Reading a nanobody interface on an FKBP-type isomerase

The target is an FKBP-type peptidyl-prolyl cis-trans isomerase from Flammeovirgaceae, a member of an enzyme family that assists protein folding.

Target sequence: MIRYKLFNIFIMLLTVLSISSCDDDSGFDAIVQSERDDDKIRTHLQFDLELKEGIDYQRTESGIYYQTLKKGEGDTFANDNDSLLVNYTGWVLYENNIFDSSILRDSPLQVVLPFGIPTVSENIEEETNDDGDVISTDTTYTVSYSSVIEGWTEALSLMQEGDSMRFYIPSGLGYGTQGNGSSIPANATLVFDMKLEELYAR

The site runs from a loop carrying target N96, N97 and I98, through a short strand at F99 to S101, into a helical turn at I103 to R105. Neighboring strands contribute W91, R166 and D193 to K195.

The binder is a nanobody, numbered sequentially rather than by an antibody scheme.

Starting sequence: QVQLVESGGGLVQAGGSLRLSCAASGSTLGDYAIGWYRQAPGKQRDFLAVIFNGGSTDYADSVKGRFTISRDNAKNTAYLQMNSLKVEDTAVYYCAAAPAYYGSEPYWGQGTQVTVSS

Initially, binder Y37, F47, V50 and A98 surround target L104, while binder R45 and D58 form salt bridges with target D106 and R105. All structures and binding outcomes here are predictions, with no affinity measurements behind them. Each variant is compared with the parent sequence, the best design up to that point.

In the binder's CDR3, P99 grazes target I98, and Y102 grazes target R166 and D193. What do P99L and Y102F do together?

Result: The modelled interaction gets stronger, and both replacements enter the parent sequence. Binder L99 packs against target N96, binder A100 gains a backbone hydrogen bond to that residue, and binder F102 has no steady contact. Removing proline may let the loop settle, though neither replacement is tested alone.

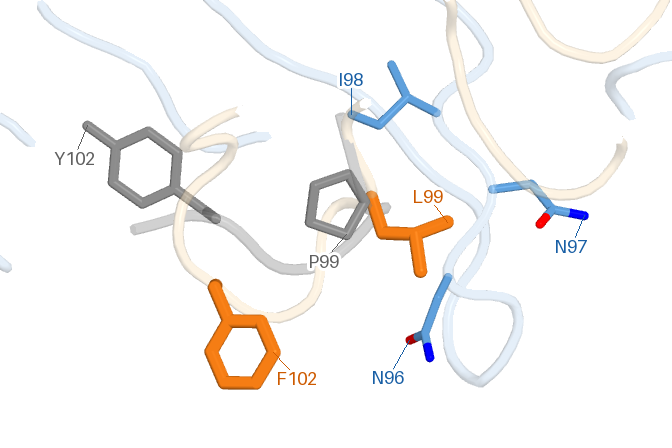
P99L and Y102F near target N96 to I98, with the old binder laid onto the new pose, old side chains gray, new ones orange and target residues blue. In every panel, a dashed line is a polar contact in that particular model; the discussion ignores those that don't recur across predictions.

Binder N53, in CDR2, rests on target N97 and shares a backbone hydrogen bond with target I98; binder Y101 brushes target N96. How do N53Q and Y101S fare?

Result: The pair comes out behind in the prediction. Binder Q53 still contacts target N97 and I98, while binder S101 only skims target R166 and D193. Binder A100 loses its bond to target N96, which may contribute.

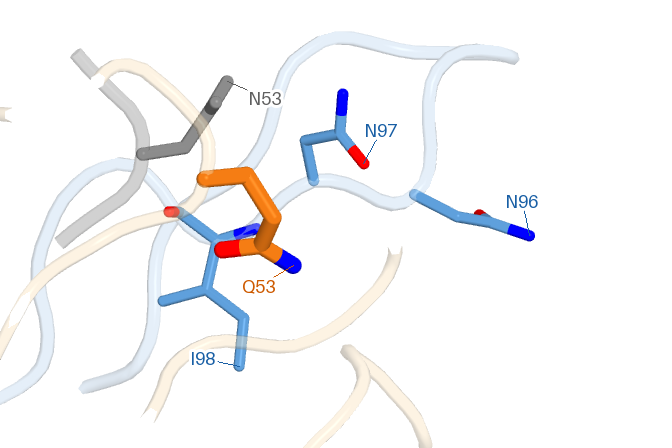
N53Q beside target N96, N97 and I98.

What if binder N53, with the same contacts to target N97 and I98, is shortened by N53T?

Result: Predicted binding is essentially unchanged, and the parent sequence stays. Binder T53 keeps touching target N97 but loses the backbone bond to I98, suggesting that this bond is dispensable here.

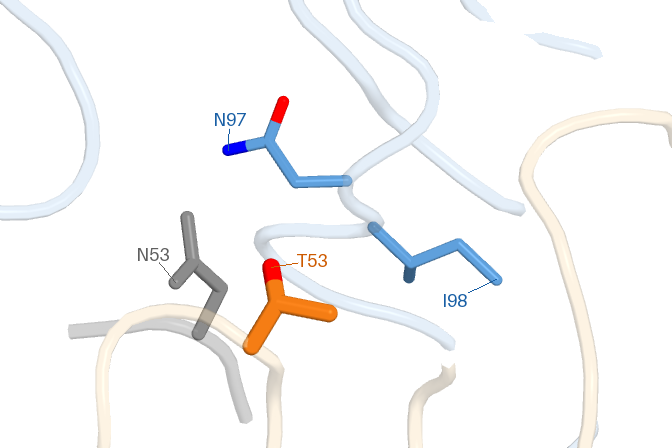
N53T beside target N97 and I98.

Binder F52, in CDR2, lies across target I98 to S101, and binder S56 lightly touches target F99. What follows from F52L with S56T?

Result: This variant is predicted to diminish binding. Binder L52 covers only target I98 and F99, and binder T56 grazes target S183. Reduced coverage may matter, as may the loss of backbone hydrogen bonds from binder G54 and A100.

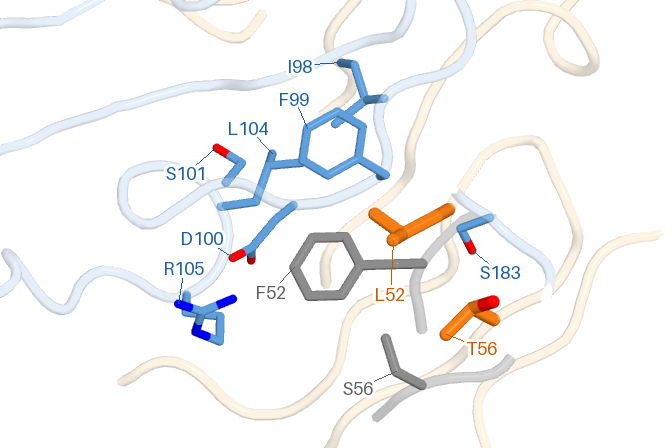
F52L and S56T near target I98 to S101, L104, R105 and S183.

Consider binder N53 again, against target N97 and I98. What does N53Q do by itself?

Result: The modelled interaction gets weaker. Binder Q53 hydrogen-bonds to the backbone of target I98, but the bonds from binder G54 to target S182 and binder A100 to target N96 disappear. Since threonine is tolerated, glutamine's extra length may be the difficulty.

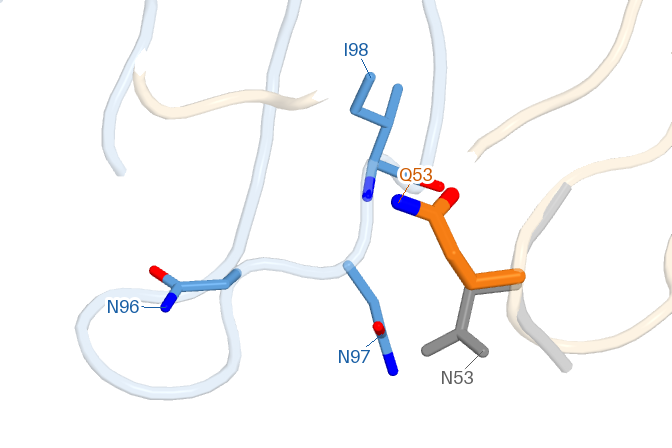
N53Q near target N96 to I98, with the old binder laid onto the new pose.

Binder F52 spans target I98 to S101, while binder A100, in CDR3, touches target W91 and bonds to the N96 backbone. What happens with F52Y and A100L?

Result: The combination is computed to be strongly unfavorable. Binder Y52 hydrogen-bonds to target R105 but leaves S101; binder L100 keeps target W91 but loses the N96 bond. Crowding is plausible, although this pair cannot show which replacement is responsible.

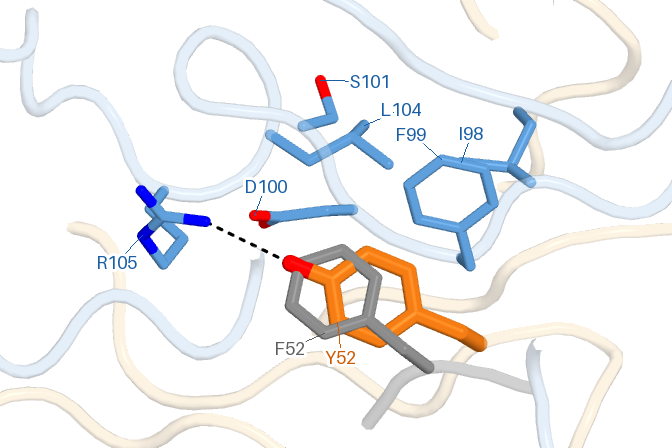
F52Y near target I98 to S101, L104 and R105.

Now take binder F52, over target I98 to S101, and binder S56, just reaching target F99. What if both become amides, through F52Q and S56N?

Result: The variant comes out ahead in the prediction and becomes the parent sequence. The pose shifts, and binder Q52 packs only on target I98. Binder N56 packs on target F99 and hydrogen-bonds to its backbone, while binder D31 and N53 gain bonds to target N96. These polar contacts may outweigh the lost ring.

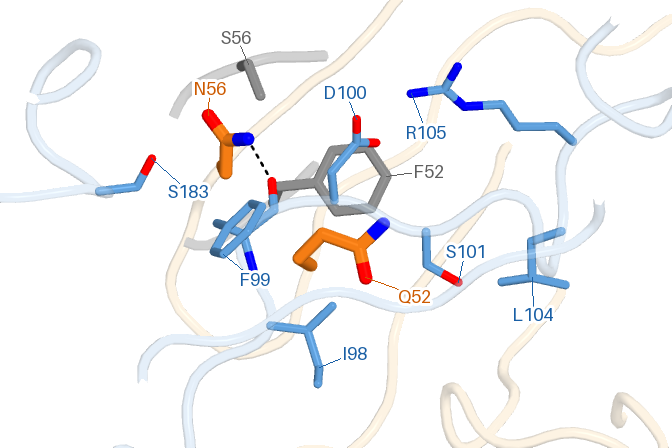
F52Q and S56N near target I98 to S101, L104, R105 and S183.

Binder Q52 now rests against target I98. How does the nonpolar replacement Q52L compare?

Result: The modelled interaction gets much weaker. The pose moves again, binder L52 meets target F99, and binder D31, N53 and N56 each lose a hydrogen bond. Leucine seems to offer neither glutamine's support for that network nor a ring's broad coverage.

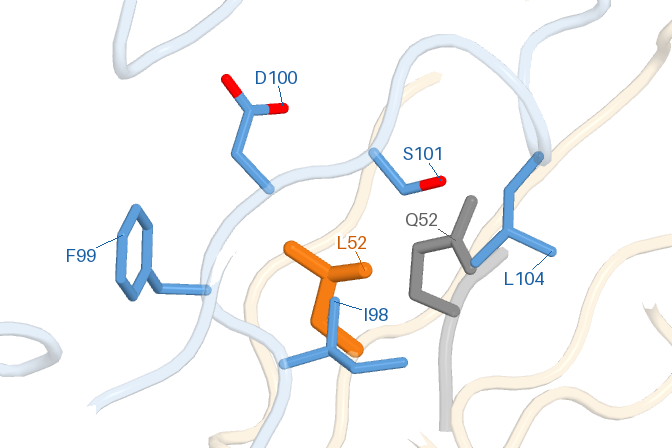
Q52L near target I98 to S101 and L104.

Binder N56 bonds to the target F99 backbone. Binder F102 now packs against target N87, Y88, I103 and D193 to K195. What comes of N56D with F102W?

Result: The pair falls far behind in the prediction. No reliable pose emerges, so contacts cannot explain the outcome or separate added charge from added bulk.

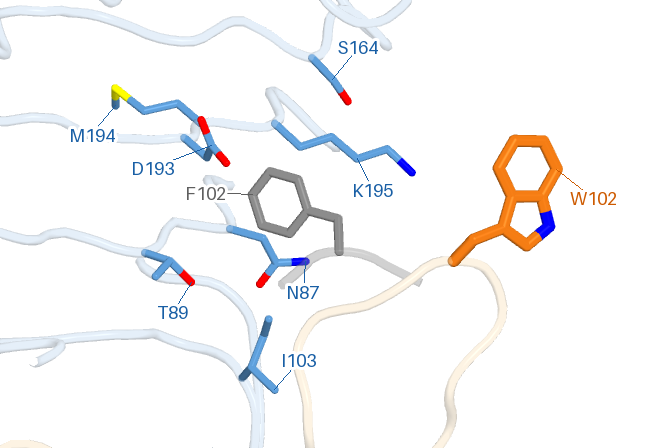
F102W near target N87, I103 and D193 to K195, with the variant laid onto the earlier design's pose.

The patch beneath binder F102 includes both the nonpolar target I103 and the positive K195. What does F102E do there?

Result: The replacement is computed to be unfavorable. Binder E102 forms a salt bridge with target K195 but abandons the rest of the patch, and binder Y37 loses its packing on target L104. One charge pair apparently cannot replace the broad contact.

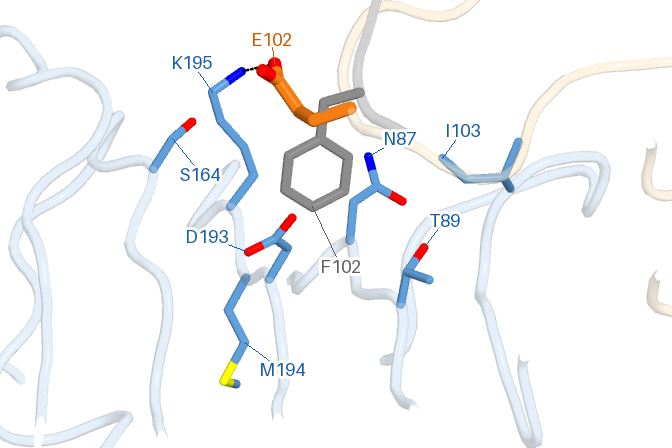
F102E near target N87, I103 and D193 to K195.

Binder Q52 touches target I98, while binder S104, in CDR3, has no steady partner. What about Q52F with S104L?

Result: Together they are predicted to boost binding, and both are carried forward. In a shifted pose, binder F52 covers target F99 to S101 and R105. Binder L104 packs on target Y88, I103 and D193 to K195, much of the patch binder F102 occupied. The added packing probably helps, but the credit cannot be divided.

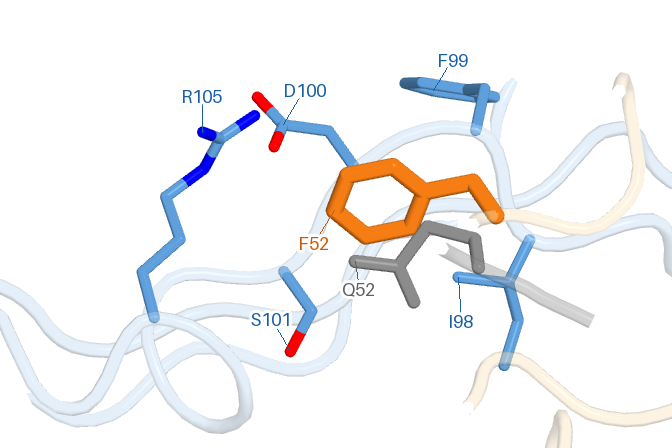
Q52F near target I98 to S101 and R105.

Binder N53 packs on target N97 and I98 and bonds to the I98 backbone; binder L104 covers the patch around target I103. How do N53L and L104E perform?

Result: The variant is predicted to diminish binding sharply. Binder L53 loses target I98 while gaining a backbone bond to S183, and binder E104 finds no lasting contact. Giving up nonpolar packing near the negative target D193 may be costly, though position 53 could share the blame.

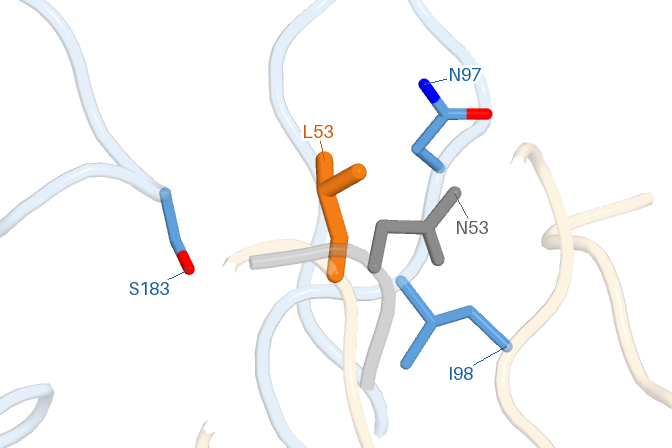
N53L near target N97, I98 and S183, with the old binder laid onto the new pose.

Binder A100 sits against target W91 and N96. What is the effect of A100V?

Result: The modelled interaction gets weaker. Binder V100 keeps both partners and adds a backbone bond to target N96, but the pose shifts, and binder A33 and N53 stop packing on target I98. The branched side chain may push its neighbors out of place.

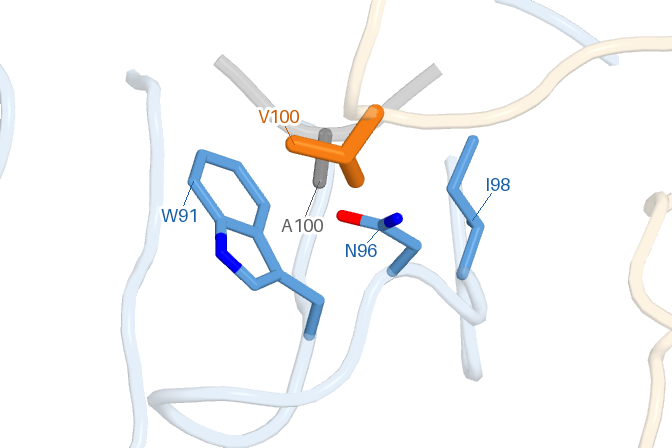
A100V beside target W91, N96 and I98.

And if binder A100, on target W91 and N96, is changed by A100L alone?

Result: This is computed to be strongly unfavorable. Binder L100 leaves both partners for target I98, S101, I103 and L104, and its backbone bonds to T89. Alongside valine and the earlier F52Y and A100L pair, this suggests that alanine's niche has little spare room.

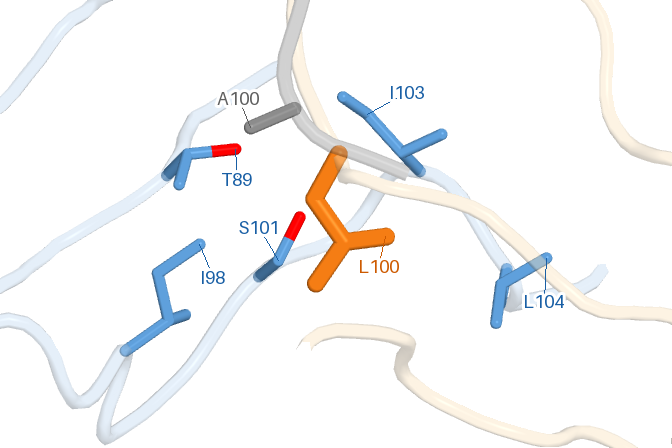
A100L near target T89, I98, S101, I103 and L104, with the old binder laid onto the new pose.

Binder A98, at the start of CDR3, packs against target L104. What does A98V bring?

Result: It comes out ahead in the prediction and joins the parent sequence. Binder V98 has the same partner, so no new contact explains the gain. Its extra methyl groups may fill the space around target L104 more snugly.

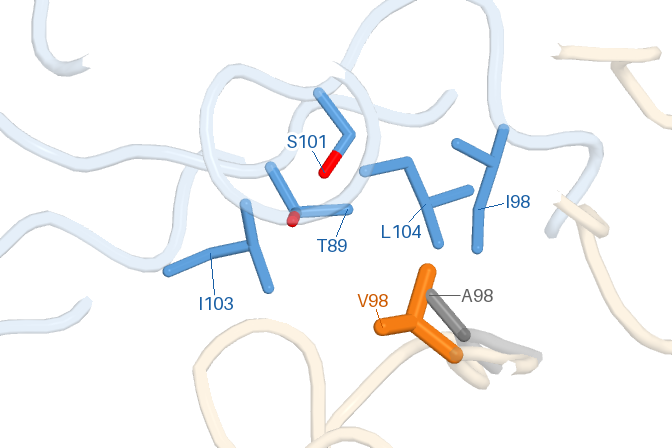
A98V near target T89, I98, S101, I103 and L104.

Binder F52 covers target I98 to S101 and R105. What does F52Y do on its own?

Result: The prediction is about level, so phenylalanine stays. Binder Y52 gains a hydrogen bond to target D100, while binder D58 loses its salt bridge to target R105 and binder N53 a backbone bond to target I98. These changes may cancel.

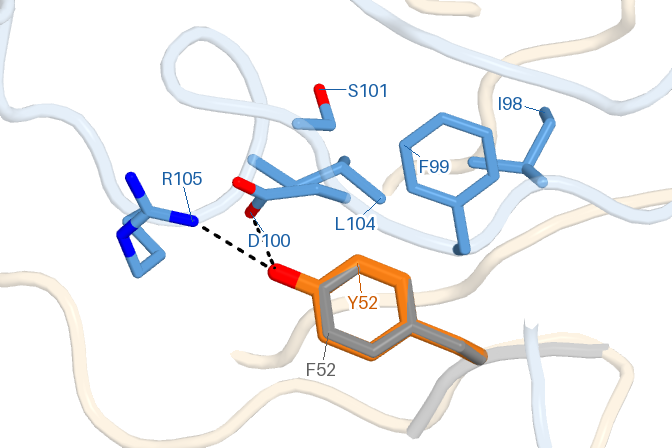
F52Y near target I98 to S101, L104 and R105.

The best design carries S56N, A98V, P99L, Y102F and S104L. It comes out far ahead of the start in the prediction, with a confidently modelled interface.

Final sequence: QVQLVESGGGLVQAGGSLRLSCAASGSTLGDYAIGWYRQAPGKQRDFLAVIFNGGNTDYADSVKGRFTISRDNAKNTAYLQMNSLKVEDTAVYYCAAVLAYFGLEPYWGQGTQVTVSS

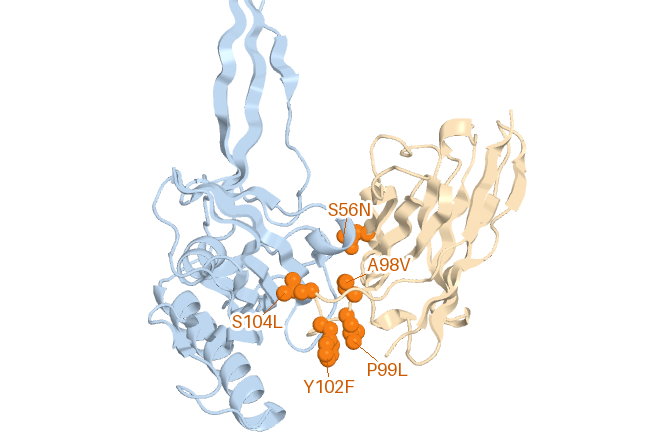
The whole final complex, with the target pale blue, the binder pale orange and side chains differing from the start as orange spheres.

What, then, does this target want? The predictions favor a nonpolar enclosure for target L104, built from binder Y37, F47, V50 and V98, flanked by salt bridges from binder R45 and D58. They favor nonpolar CDR3 packing around target I103 and D193 to K195, supplied in the best design by binder L104, with binder Y101 reaching target H44, W91 and R166.

At binder position 52, an aromatic ring suits the stretch from target I98 to S101, although glutamine paired with binder N56 supports another pose. Binder position 53 does best with a short polar side chain, and position 100 with alanine. The predictions argue against leucine at binder 52, glutamine at 53, added bulk at 100, and glutamate in place of the CDR3 side chain covering target I103.